# Substitutions in an antibody Fv against a Fusobacterium Cro/C1-type protein

The starting design is an antibody Fv modelled against the N-terminal region of its target, a Cro/C1-type helix-turn-helix DNA-binding domain protein from Fusobacterium. All structures and binding effects here are computed, and none is measured.

Target sequence: MDNLDIEKFIKIKCIEKNIKINQLANELNMSRQLMWHHIKKKNKEVLKQVENILNISEGTLKDLKV

Starting design: VH: QVQLQETGGGLVQPGASMKLSCKASGFTFTDNSLYWVRQRPGQGLEWVAWIDLASGATDYNDKVKGRATITRDTSSNTAYLQMSSLTSEDTAVYYCARLSNGIFYWGQGTTVTVSS VL: DIVLTQTPLTLPVSPGQRATISCRASQSVDMDGLSFLQWYQQKPGQPPKLLVYWGTNLESGVPARFSGSGSGTDFTLTIHPVEPEDFATYFCQQIGVSPVTFGGGTKLEIK

The two are predicted to dock like this:
């Protein structure tokens, strides 16, 4: 398997969970652009919310590369 | 070892119901989503139902909507497929498959035969 | 739903020859430069066995005579040279766009 960066990992999880990227952003009450900005900056609160919405084990996203 | 084992297949009469089980081991059950996929004799693969094992969210192929129910029991690491009003078109091998990194990991399958 | 069209439906070949199997998707299955298309081998009475993932990546333990190529909507599985154990049915699968869909299969037969 190729190593997955945080953005690809989240996109794959969205596919697996049948959640569209726009749905994820809407759940966070932000635009897609702002959502990706916070994810790439590893904003702790946004990563925690993404983990919760996608049922990803807590702390997984912080260890992924950008 | 990651394993998925389907049970519950067999011979059923038209119009009857069936309930298939998929017992999982070797991975954290609720970290995954799971599909039931069937293969009719001599034909290709067709998804039947999907479940997010954590949330319980479900989706169904239109061909089985209204007569299929996918469920899970997180205490026993088991997913189920229940279908009613069976016809000869439902005769197939039924697989469960977990989804990890966008790849299916398949069970061994259980055969359902709907005889006229 | 994305329709995956495999050709041919039946492919007679002799051992030692090249087999080429096509899978065409009704719309792109790519996401960020990755093609979410898999190839599986299936023998009677067995579940599908993964050969190629994400269009071109050979699964560990799969012989190098298997290869996947293509992107977007057009994908190819190539077997060269064909060995006696390769006579089986081959399926493509996509997960790039929900719901998951499968090709109809190509039966590789001894000529």
């Amino acid at each position: 398997m190729d190593n997955l960066d945080i953005e690809k990992f989240i996109k794959i999880k969205c596919i697996e969970k049948n959640i569209k990227i726009n749905q994820l952003a809407n759940e966070l009450n932000m635009s897609r652009q702002l959502m990706w900005h916070h994810i790439k900056k590893k904003n702790k609160e946004v990563l925690k919310q993404v983990e919760n919405i996608l049922n990803i084990s807590e702390g997984t996203l912080k260890d992924l590369k950008v | 070892q990651v394993q998925l084992q389907e049970t519950g297949g067999g011979l059923v009469q038209p119009g009857a119901s069936m309930k298939l089980s998929c017992k999982a081991s070797g991975f954290t059950f609720t970290d995954n989503s799971l599909y039931w996929v069937r293969q009719r004799p001599g034909q290709g693969l067709e998804w039947v139902a999907w479940i997010d094992l954590a949330s319980g969210a479900t989706d169904y192929n239109d061909k089985v909507k209204g007569r299929a129910t996918i469920t899970r029991d997180t205490s026993s690491n088991t997913a189920y497929l229940q279908m009613s009003s069976l016809t000869s078109e439902d005769t197939a091998v039924y697989y469960c498959a977990r989804l990890s990194n966008g790849i299916f990991y398949w069970g061994q399958g259980t055969t359902v035969t709907v005889s006229s | 739903d994305i329709v995956l069209t495999q050709t041919p439906l039946t492919l007679p070949v002799s051992p030692g020859q090249r087999a080429t199997i096509s899978c065409r998707a009704s719309q792109s299955v790519d996401m960020d430069g990755l093609s979410f298309l898999q190839w599986y081998q299936q023998k009677p009475g067995q579940p599908p066995k993964l050969l190629v993932y994400w269009g071109t990546n050979l699964e560990s333990g799969v012989p190098a005579r298997f290869s996947g190529s293509g992107s977007g909507t057009d994908f190819t599985l190539t077997i060269h040279p064909v060995e006696p154990e390769d006579f089986a049915t081959y399926f493509c699968q996509q997960i790039g766009v929900s719901p998951v869909t499968f090709g109809g299969g190509t039966k590789l037969e001894i000529k």

Numbering runs sequentially along each chain, without an antibody scheme. Binder residues are marked VH or VL, and unmarked residues belong to the target.

VL covers a hydrophobic stretch of the target: VL Trp54 lies against Met1, Leu4 and Ile12, VL Phe36 against Ile12, and VL Met31 and VL Ile95 against Ile15. VH meets the polar residues that follow, with VH Ser33 hydrogen-bonded to the backbone of Glu16, VH Asp52 salt-bridged to Lys17, and VH Trp50 resting on Lys17 and Asn18. Each step alters the best design so far, called the parent, and is compared with it.

## Step 1: VH Leu99→Lys

Problem: VH Leu99, in CDR-H3, rests against Glu16. What does a lysine do beside this acidic residue?

Solution: Predicted affinity is far lower, and the parent stays. No reliable pose emerges, so contacts cannot explain the loss, though burying a charge may be costly.

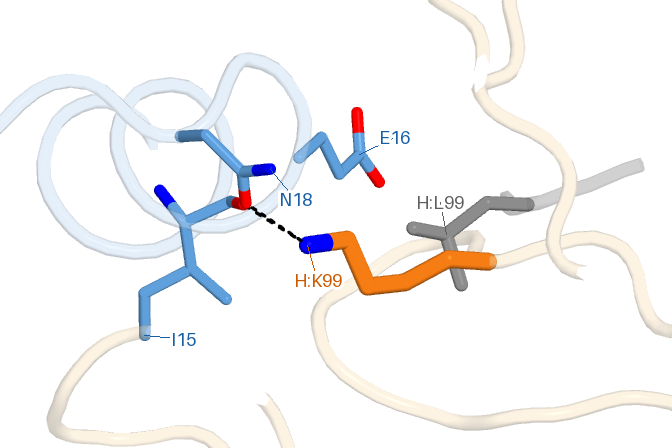
VH Leu99→Lys near Ile15, Glu16 and Asn18, with the old side chain gray, the new one orange and target residues blue. Each close-up shows one of several predicted models, with close polar atoms joined by dashes; the description keeps to bonds found in a majority of the models.

## Step 2: VH Gly102→Thr

Problem: VH Gly102, in CDR-H3, hydrogen-bonds to Glu16 through its backbone. What follows if it becomes threonine?

Solution: The variant is predicted to bind better and becomes the parent. Threonine keeps the backbone bond and reaches Ile12 and Ile15, probably covering hydrophobic surface that glycine leaves open.

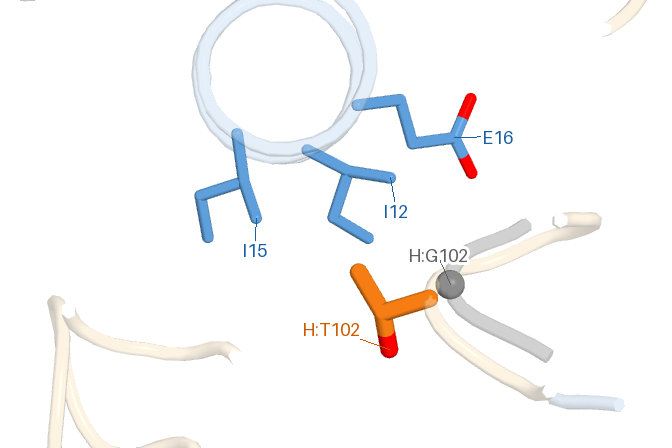
VH Gly102→Thr with Ile12, Ile15 and Glu16.

## Step 3: VL Ser98→His

Problem: In this parent, VL Ser98 of CDR-L3 only grazes Asn18. Does a larger polar side chain matter?

Solution: Predicted affinity is about the same, so serine stays. Histidine leans on Asn18 and hydrogen-bonds to it, but perhaps this merely replaces bonds to water.

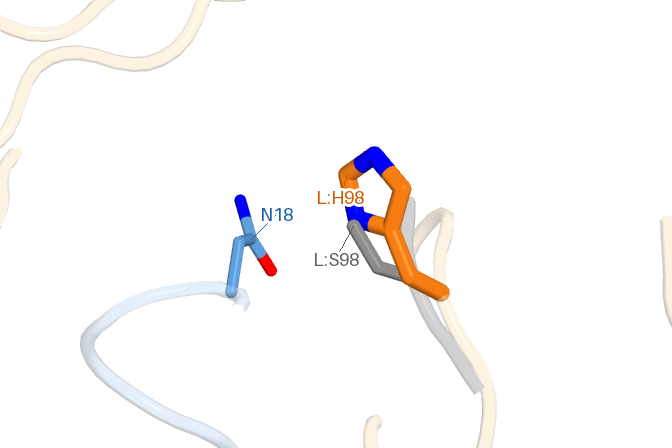
VL Ser98→His beside Asn18.

## Step 4: VH Ser33→Arg, VH Ser55→Asp and VL Ile95→Val

Problem: VH Ser33 (CDR-H1) bonds to the Glu16 backbone, VH Ser55 (CDR-H2) touches target Asn55, and VL Ile95 (CDR-L3) meets Ile15. How do two new charges and a shorter hydrophobic side chain fare?

Solution: Together they are predicted to diminish binding greatly and are dropped. The model yields no dependable pose, so contacts cannot apportion the loss.

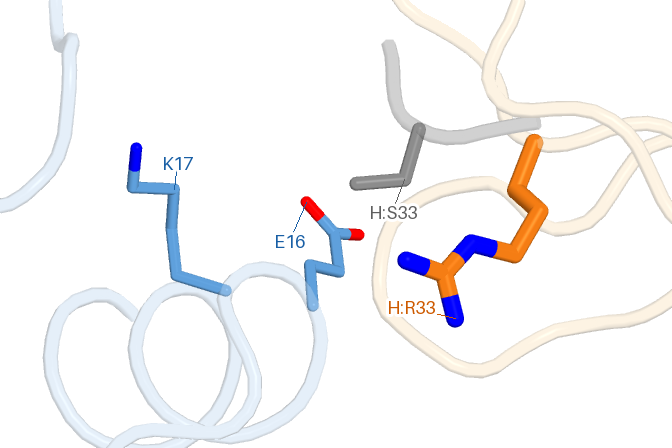
VH Ser33→Arg with Glu16 and Lys17.

## Step 5: VL Leu34→Asn

Problem: VL Leu34, in CDR-L1, just brushes Lys8. How does a polar amide compare?

Solution: Predicted affinity is higher, and this is the new parent. Asparagine lies against Lys11 and hydrogen-bonds to it, suggesting that a polar group suits these lysines. Elsewhere, VH Asp59 gains a bond to Asn18 and the VL Met31 backbone one to Lys11, while VH Thr102 and VH Trp50 lose theirs to Glu16.

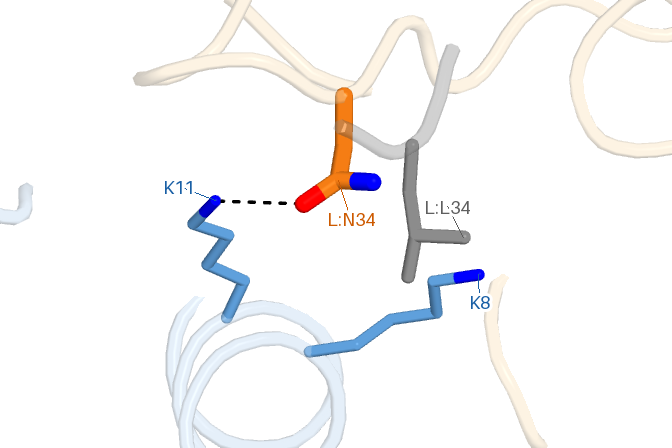
VL Leu34→Asn with Lys8 and Lys11, the old binder overlaid on the new pose.

## Step 6: VL Ile95→Tyr

Problem: VL Ile95 sits against Ile15. What happens with an aromatic ring there?

Solution: The design is predicted to bind worse, so isoleucine remains. Tyrosine touches both Ile15 and Glu16, but the bonds from VH Ser33 to Glu16 and VH Asp59 to Asn18 disappear. Its bulk may disturb the neighbouring VH contacts.

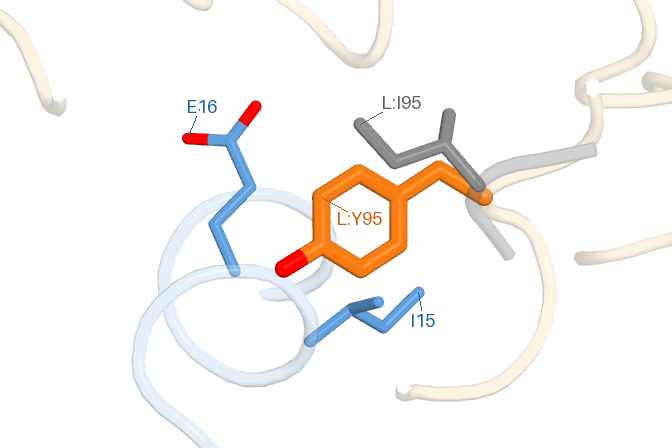
VL Ile95→Tyr with Ile15 and Glu16, the old binder overlaid on the new pose.

## Step 7: VH Leu99→Ile, VL Ile95→Leu and VL Gly96→Val

Problem: VH Leu99 contacts Glu16, VL Ile95 contacts Ile15, and VL Gly96 in CDR-L3 skims Ile15. What comes of reshaping all three with aliphatic side chains?

Solution: Predicted affinity is lower, and the parent stands. Each position keeps its partner, yet the pose moves, parting VH Thr102 from Ile15 and VH Asp59 from Asn18. Shape seems to matter as well as hydrophobicity, though no substitution is isolated.

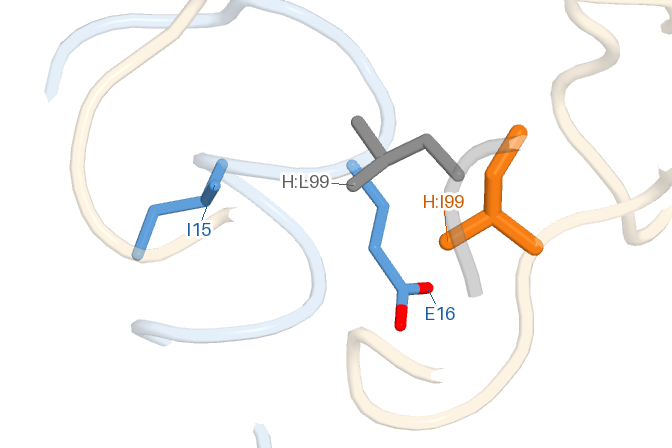
VH Leu99→Ile with Ile15 and Glu16.

## Step 8: VL Ile95→Val

Problem: Valine is one carbon smaller than VL Ile95, which adjoins Ile15. What does this substitution do alone?

Solution: It is predicted to diminish binding sharply and is discarded. Valine hardly reaches Ile15, VL Asn34 switches its hydrogen bond from Lys11 to Lys8, and VH Asp59 releases Asn18. Isoleucine's extra reach probably helps seat the target helix.

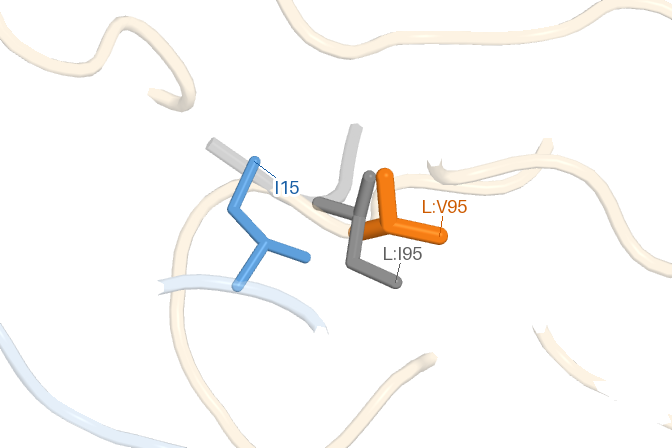
VL Ile95→Val beside Ile15.

## Step 9: VL Tyr53→His

Problem: The framework residue VL Tyr53 lies against Met1. How does a smaller, more polar ring behave?

Solution: Predicted affinity is much lower, so tyrosine is kept. Histidine finds no lasting contact, while VL Phe36 loses Ile12 and VL Trp54 loses Leu4. The tyrosine may support the whole aromatic patch.

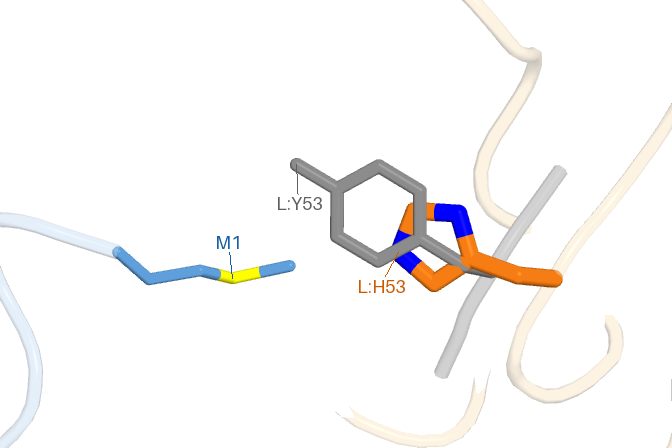
VL Tyr53→His beside Met1.

## Step 10: VH Ala57→Arg, VH Thr102→Ala and VL Asn34→Asp

Problem: VH Ala57 in CDR-H2 has no stable contact, VH Thr102 touches Ile12 and Ile15, and VL Asn34 bonds to Lys11. What results from adding two charges and trimming the threonine?

Solution: The combination is predicted to boost binding, and all three pass into the parent. VL Asp34 forms salt bridges with Lys8 and Lys11, VH Arg57 hydrogen-bonds to the Lys17 backbone, and VH Ala102 retains Ile15. Charge pairing is a plausible contributor, but the individual effects cannot be separated.

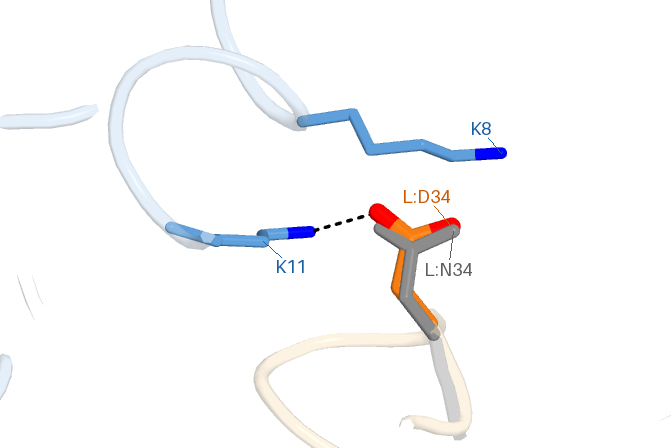
VL Asn34→Asp with Lys8 and Lys11.

## Step 11: VL Phe36→Leu, VL Tyr53→Phe and VL Trp54→Tyr

Problem: VL Phe36 (CDR-L1) now touches Lys8, Lys11, Ile12 and Ile15, VL Tyr53 touches Met1, and VL Trp54 (CDR-L2) spans Met1, Leu4, Lys8 and Ile12. What if each becomes somewhat smaller?

Solution: This variant is predicted to bind far worse and is set aside. VL Leu36 only grazes Ile15, VL Tyr54 only grazes Ile12, and VL Phe53 makes no persistent contact. The pose shifts, likely because the smaller side chains cover too little of the hydrophobic face.

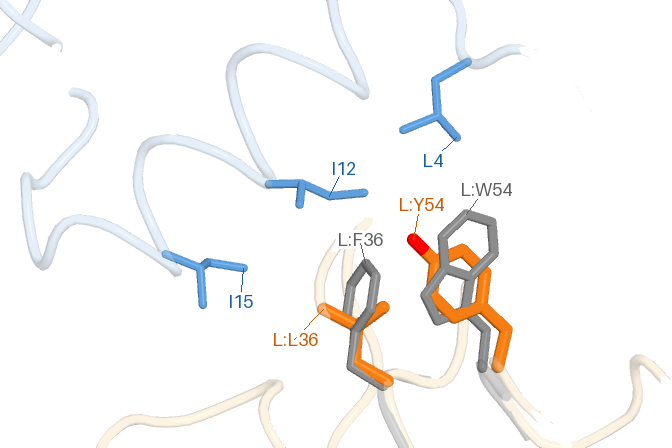
VL Trp54→Tyr and VL Phe36→Leu with Leu4, Ile12 and Ile15, the old binder overlaid on the new pose.

## Step 12: VL Asp34→Asn, VL Ile95→Tyr and VL Ser98→Gly

Problem: VL Asp34 pairs with Lys8 and Lys11, VL Ile95 meets Ile15, and VL Ser98 brushes Asn18 and Lys20. How do an amide, a ring and a glycine compare?

Solution: Predicted affinity is far lower, leaving the parent unchanged. The salt bridges vanish and VL Gly98 has no settled partner, although VL Tyr95 still meets Ile15. Lost charge pairing may compound the cost of the tyrosine seen in step 6.

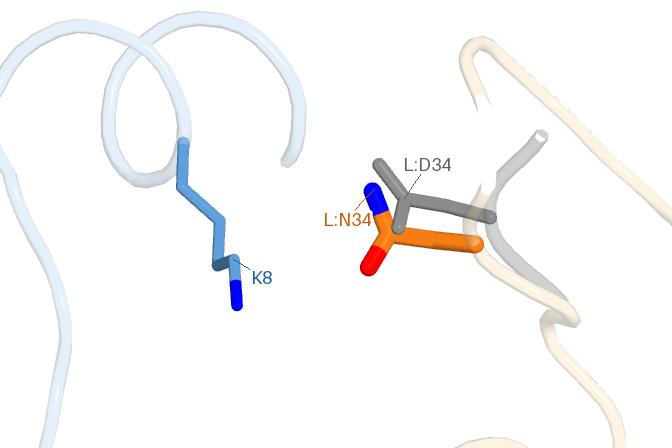
VL Asp34→Asn beside Lys8, the old binder overlaid on the new pose.

## Step 13: VL Trp54→Arg

Problem: VL Trp54 covers Met1, Leu4, Lys8 and Ile12. What does arginine, also large but charged, do here?

Solution: Arginine is predicted to diminish binding severely, and tryptophan stays. There is no trustworthy pose to inspect, but a positive charge presumably suits neither the hydrophobic residues nor Lys8.

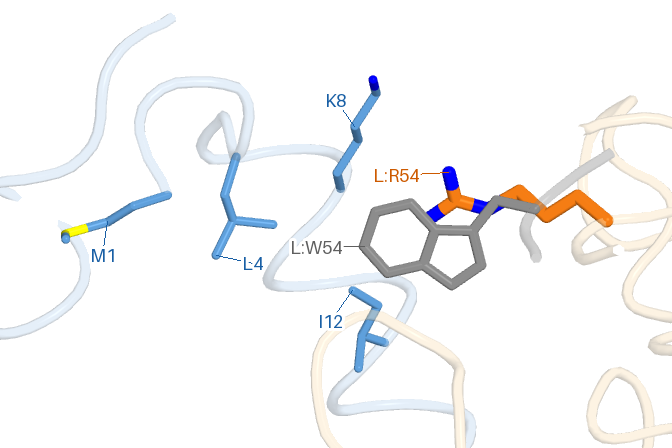
VL Trp54→Arg with Met1, Leu4, Lys8 and Ile12.

## Step 14: VH Leu99→Tyr, VH Ser100→Arg and VL Asp34→Tyr

Problem: VH Leu99 rests on Ile15 and Glu16, its CDR-H3 neighbour VH Ser100 skims Glu16, and VL Asp34 bridges Lys8 and Lys11. What is the effect of enlarging all three?

Solution: The design is predicted to bind much worse and is not kept. VH Tyr99 loses Ile15, VH Arg100 sits near the similarly charged Lys13, and VL Tyr34 touches Lys8 without a salt bridge. Poorer electrostatics and packing may both contribute.

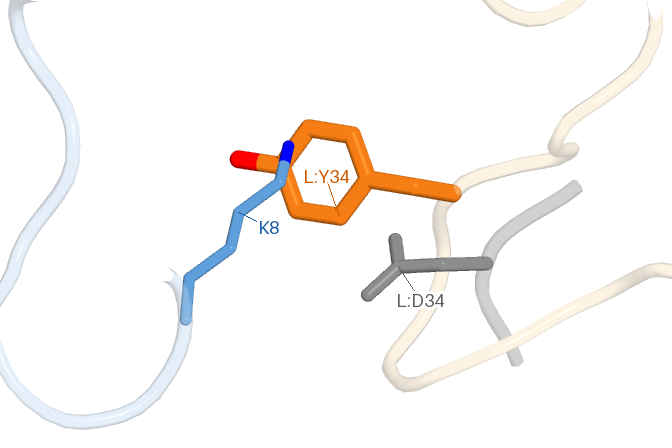
VL Asp34→Tyr beside Lys8, the old binder overlaid on the new pose.

## Step 15: VL Gly96→Phe

Problem: VL Gly96 makes only glancing contact with Ile15. What does a phenyl ring change?

Solution: Predicted affinity is lower, so glycine remains. The ring still scarcely meets Ile15, while VH Leu99 loses Ile15 and VH Asp59 loses Asn18. As may also be true in step 7, added bulk seems to unsettle the interface without adding useful contact.

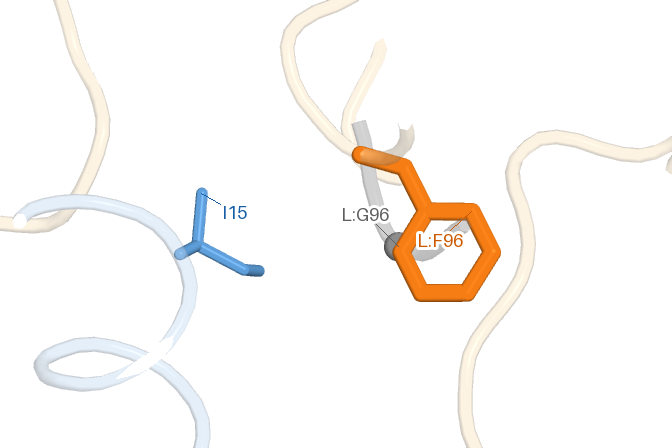
VL Gly96→Phe beside Ile15.

## Step 16: VH Leu99→Tyr, VL Asp34→Asn and VL Ile95→Thr

Problem: VH Leu99 and VL Ile95 both contact Ile15, and VL Asp34 pairs with Lys8 and Lys11. How do uncharged side chains with polar groups fare at these positions?

Solution: The variant is predicted to bind worse, and the parent is retained. VH Tyr99 touches only Glu16, VL Thr95 hardly reaches Ile15, and VL Asn34 just brushes Lys8. Looser packing and missing salt bridges are likely causes, in unknown shares.

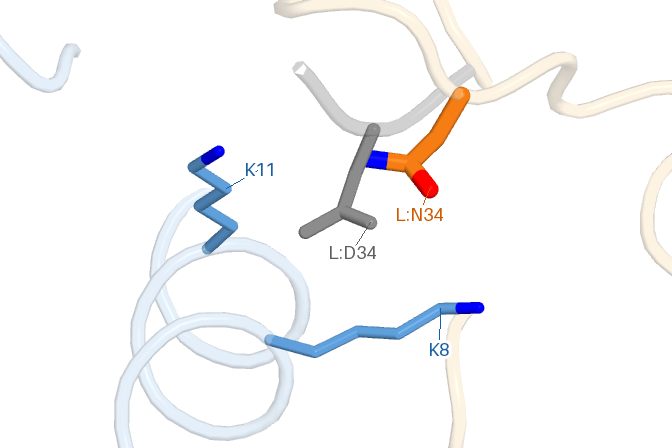
VL Asp34→Asn with Lys8 and Lys11.

## The final design and what the target wants

The best design comes from step 10 and is predicted to bind far better than the start, with a confidently modelled interface. Its net substitutions are VH Ala57→Arg, VH Gly102→Ala and VL Leu34→Asp.

Final design: VH: QVQLQETGGGLVQPGASMKLSCKASGFTFTDNSLYWVRQRPGQGLEWVAWIDLASGRTDYNDKVKGRATITRDTSSNTAYLQMSSLTSEDTAVYYCARLSNAIFYWGQGTTVTVSS VL: DIVLTQTPLTLPVSPGQRATISCRASQSVDMDGDSFLQWYQQKPGQPPKLLVYWGTNLESGVPARFSGSGSGTDFTLTIHPVEPEDFATYFCQQIGVSPVTFGGGTKLEIK

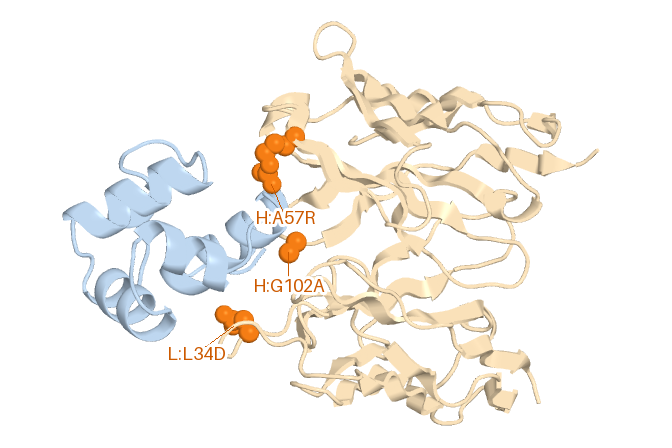
The final complex, with the target pale blue, the binder pale orange and side chains that differ from the start as orange spheres.

The predictions favor broad aromatic cover of Met1, Leu4 and Ile12, supplied by VL Phe36, VL Tyr53 and VL Trp54. Around Ile15 they favor a close fit: isoleucine at VL 95, leucine at VH 99, glycine at VL 96, and a small side chain such as threonine or alanine at VH 102.

Beside Lys8 and Lys11, they favor a short polar residue at VL 34, with aspartate in the best combination. Along Glu16, Lys17 and Asn18, that design places the polar partners VH Ser33, VH Asp52, VH Arg57 and VH Asp59, and the bond from VH Asp59 to Asn18 is lost in many poorer variants.

The predictions argue against shrinking the VL aromatics, putting positive charge at VH 99 or VL 54, resizing VL 95, and adding bulk at VL 96. They also suggest weighing any new contact against those it displaces elsewhere.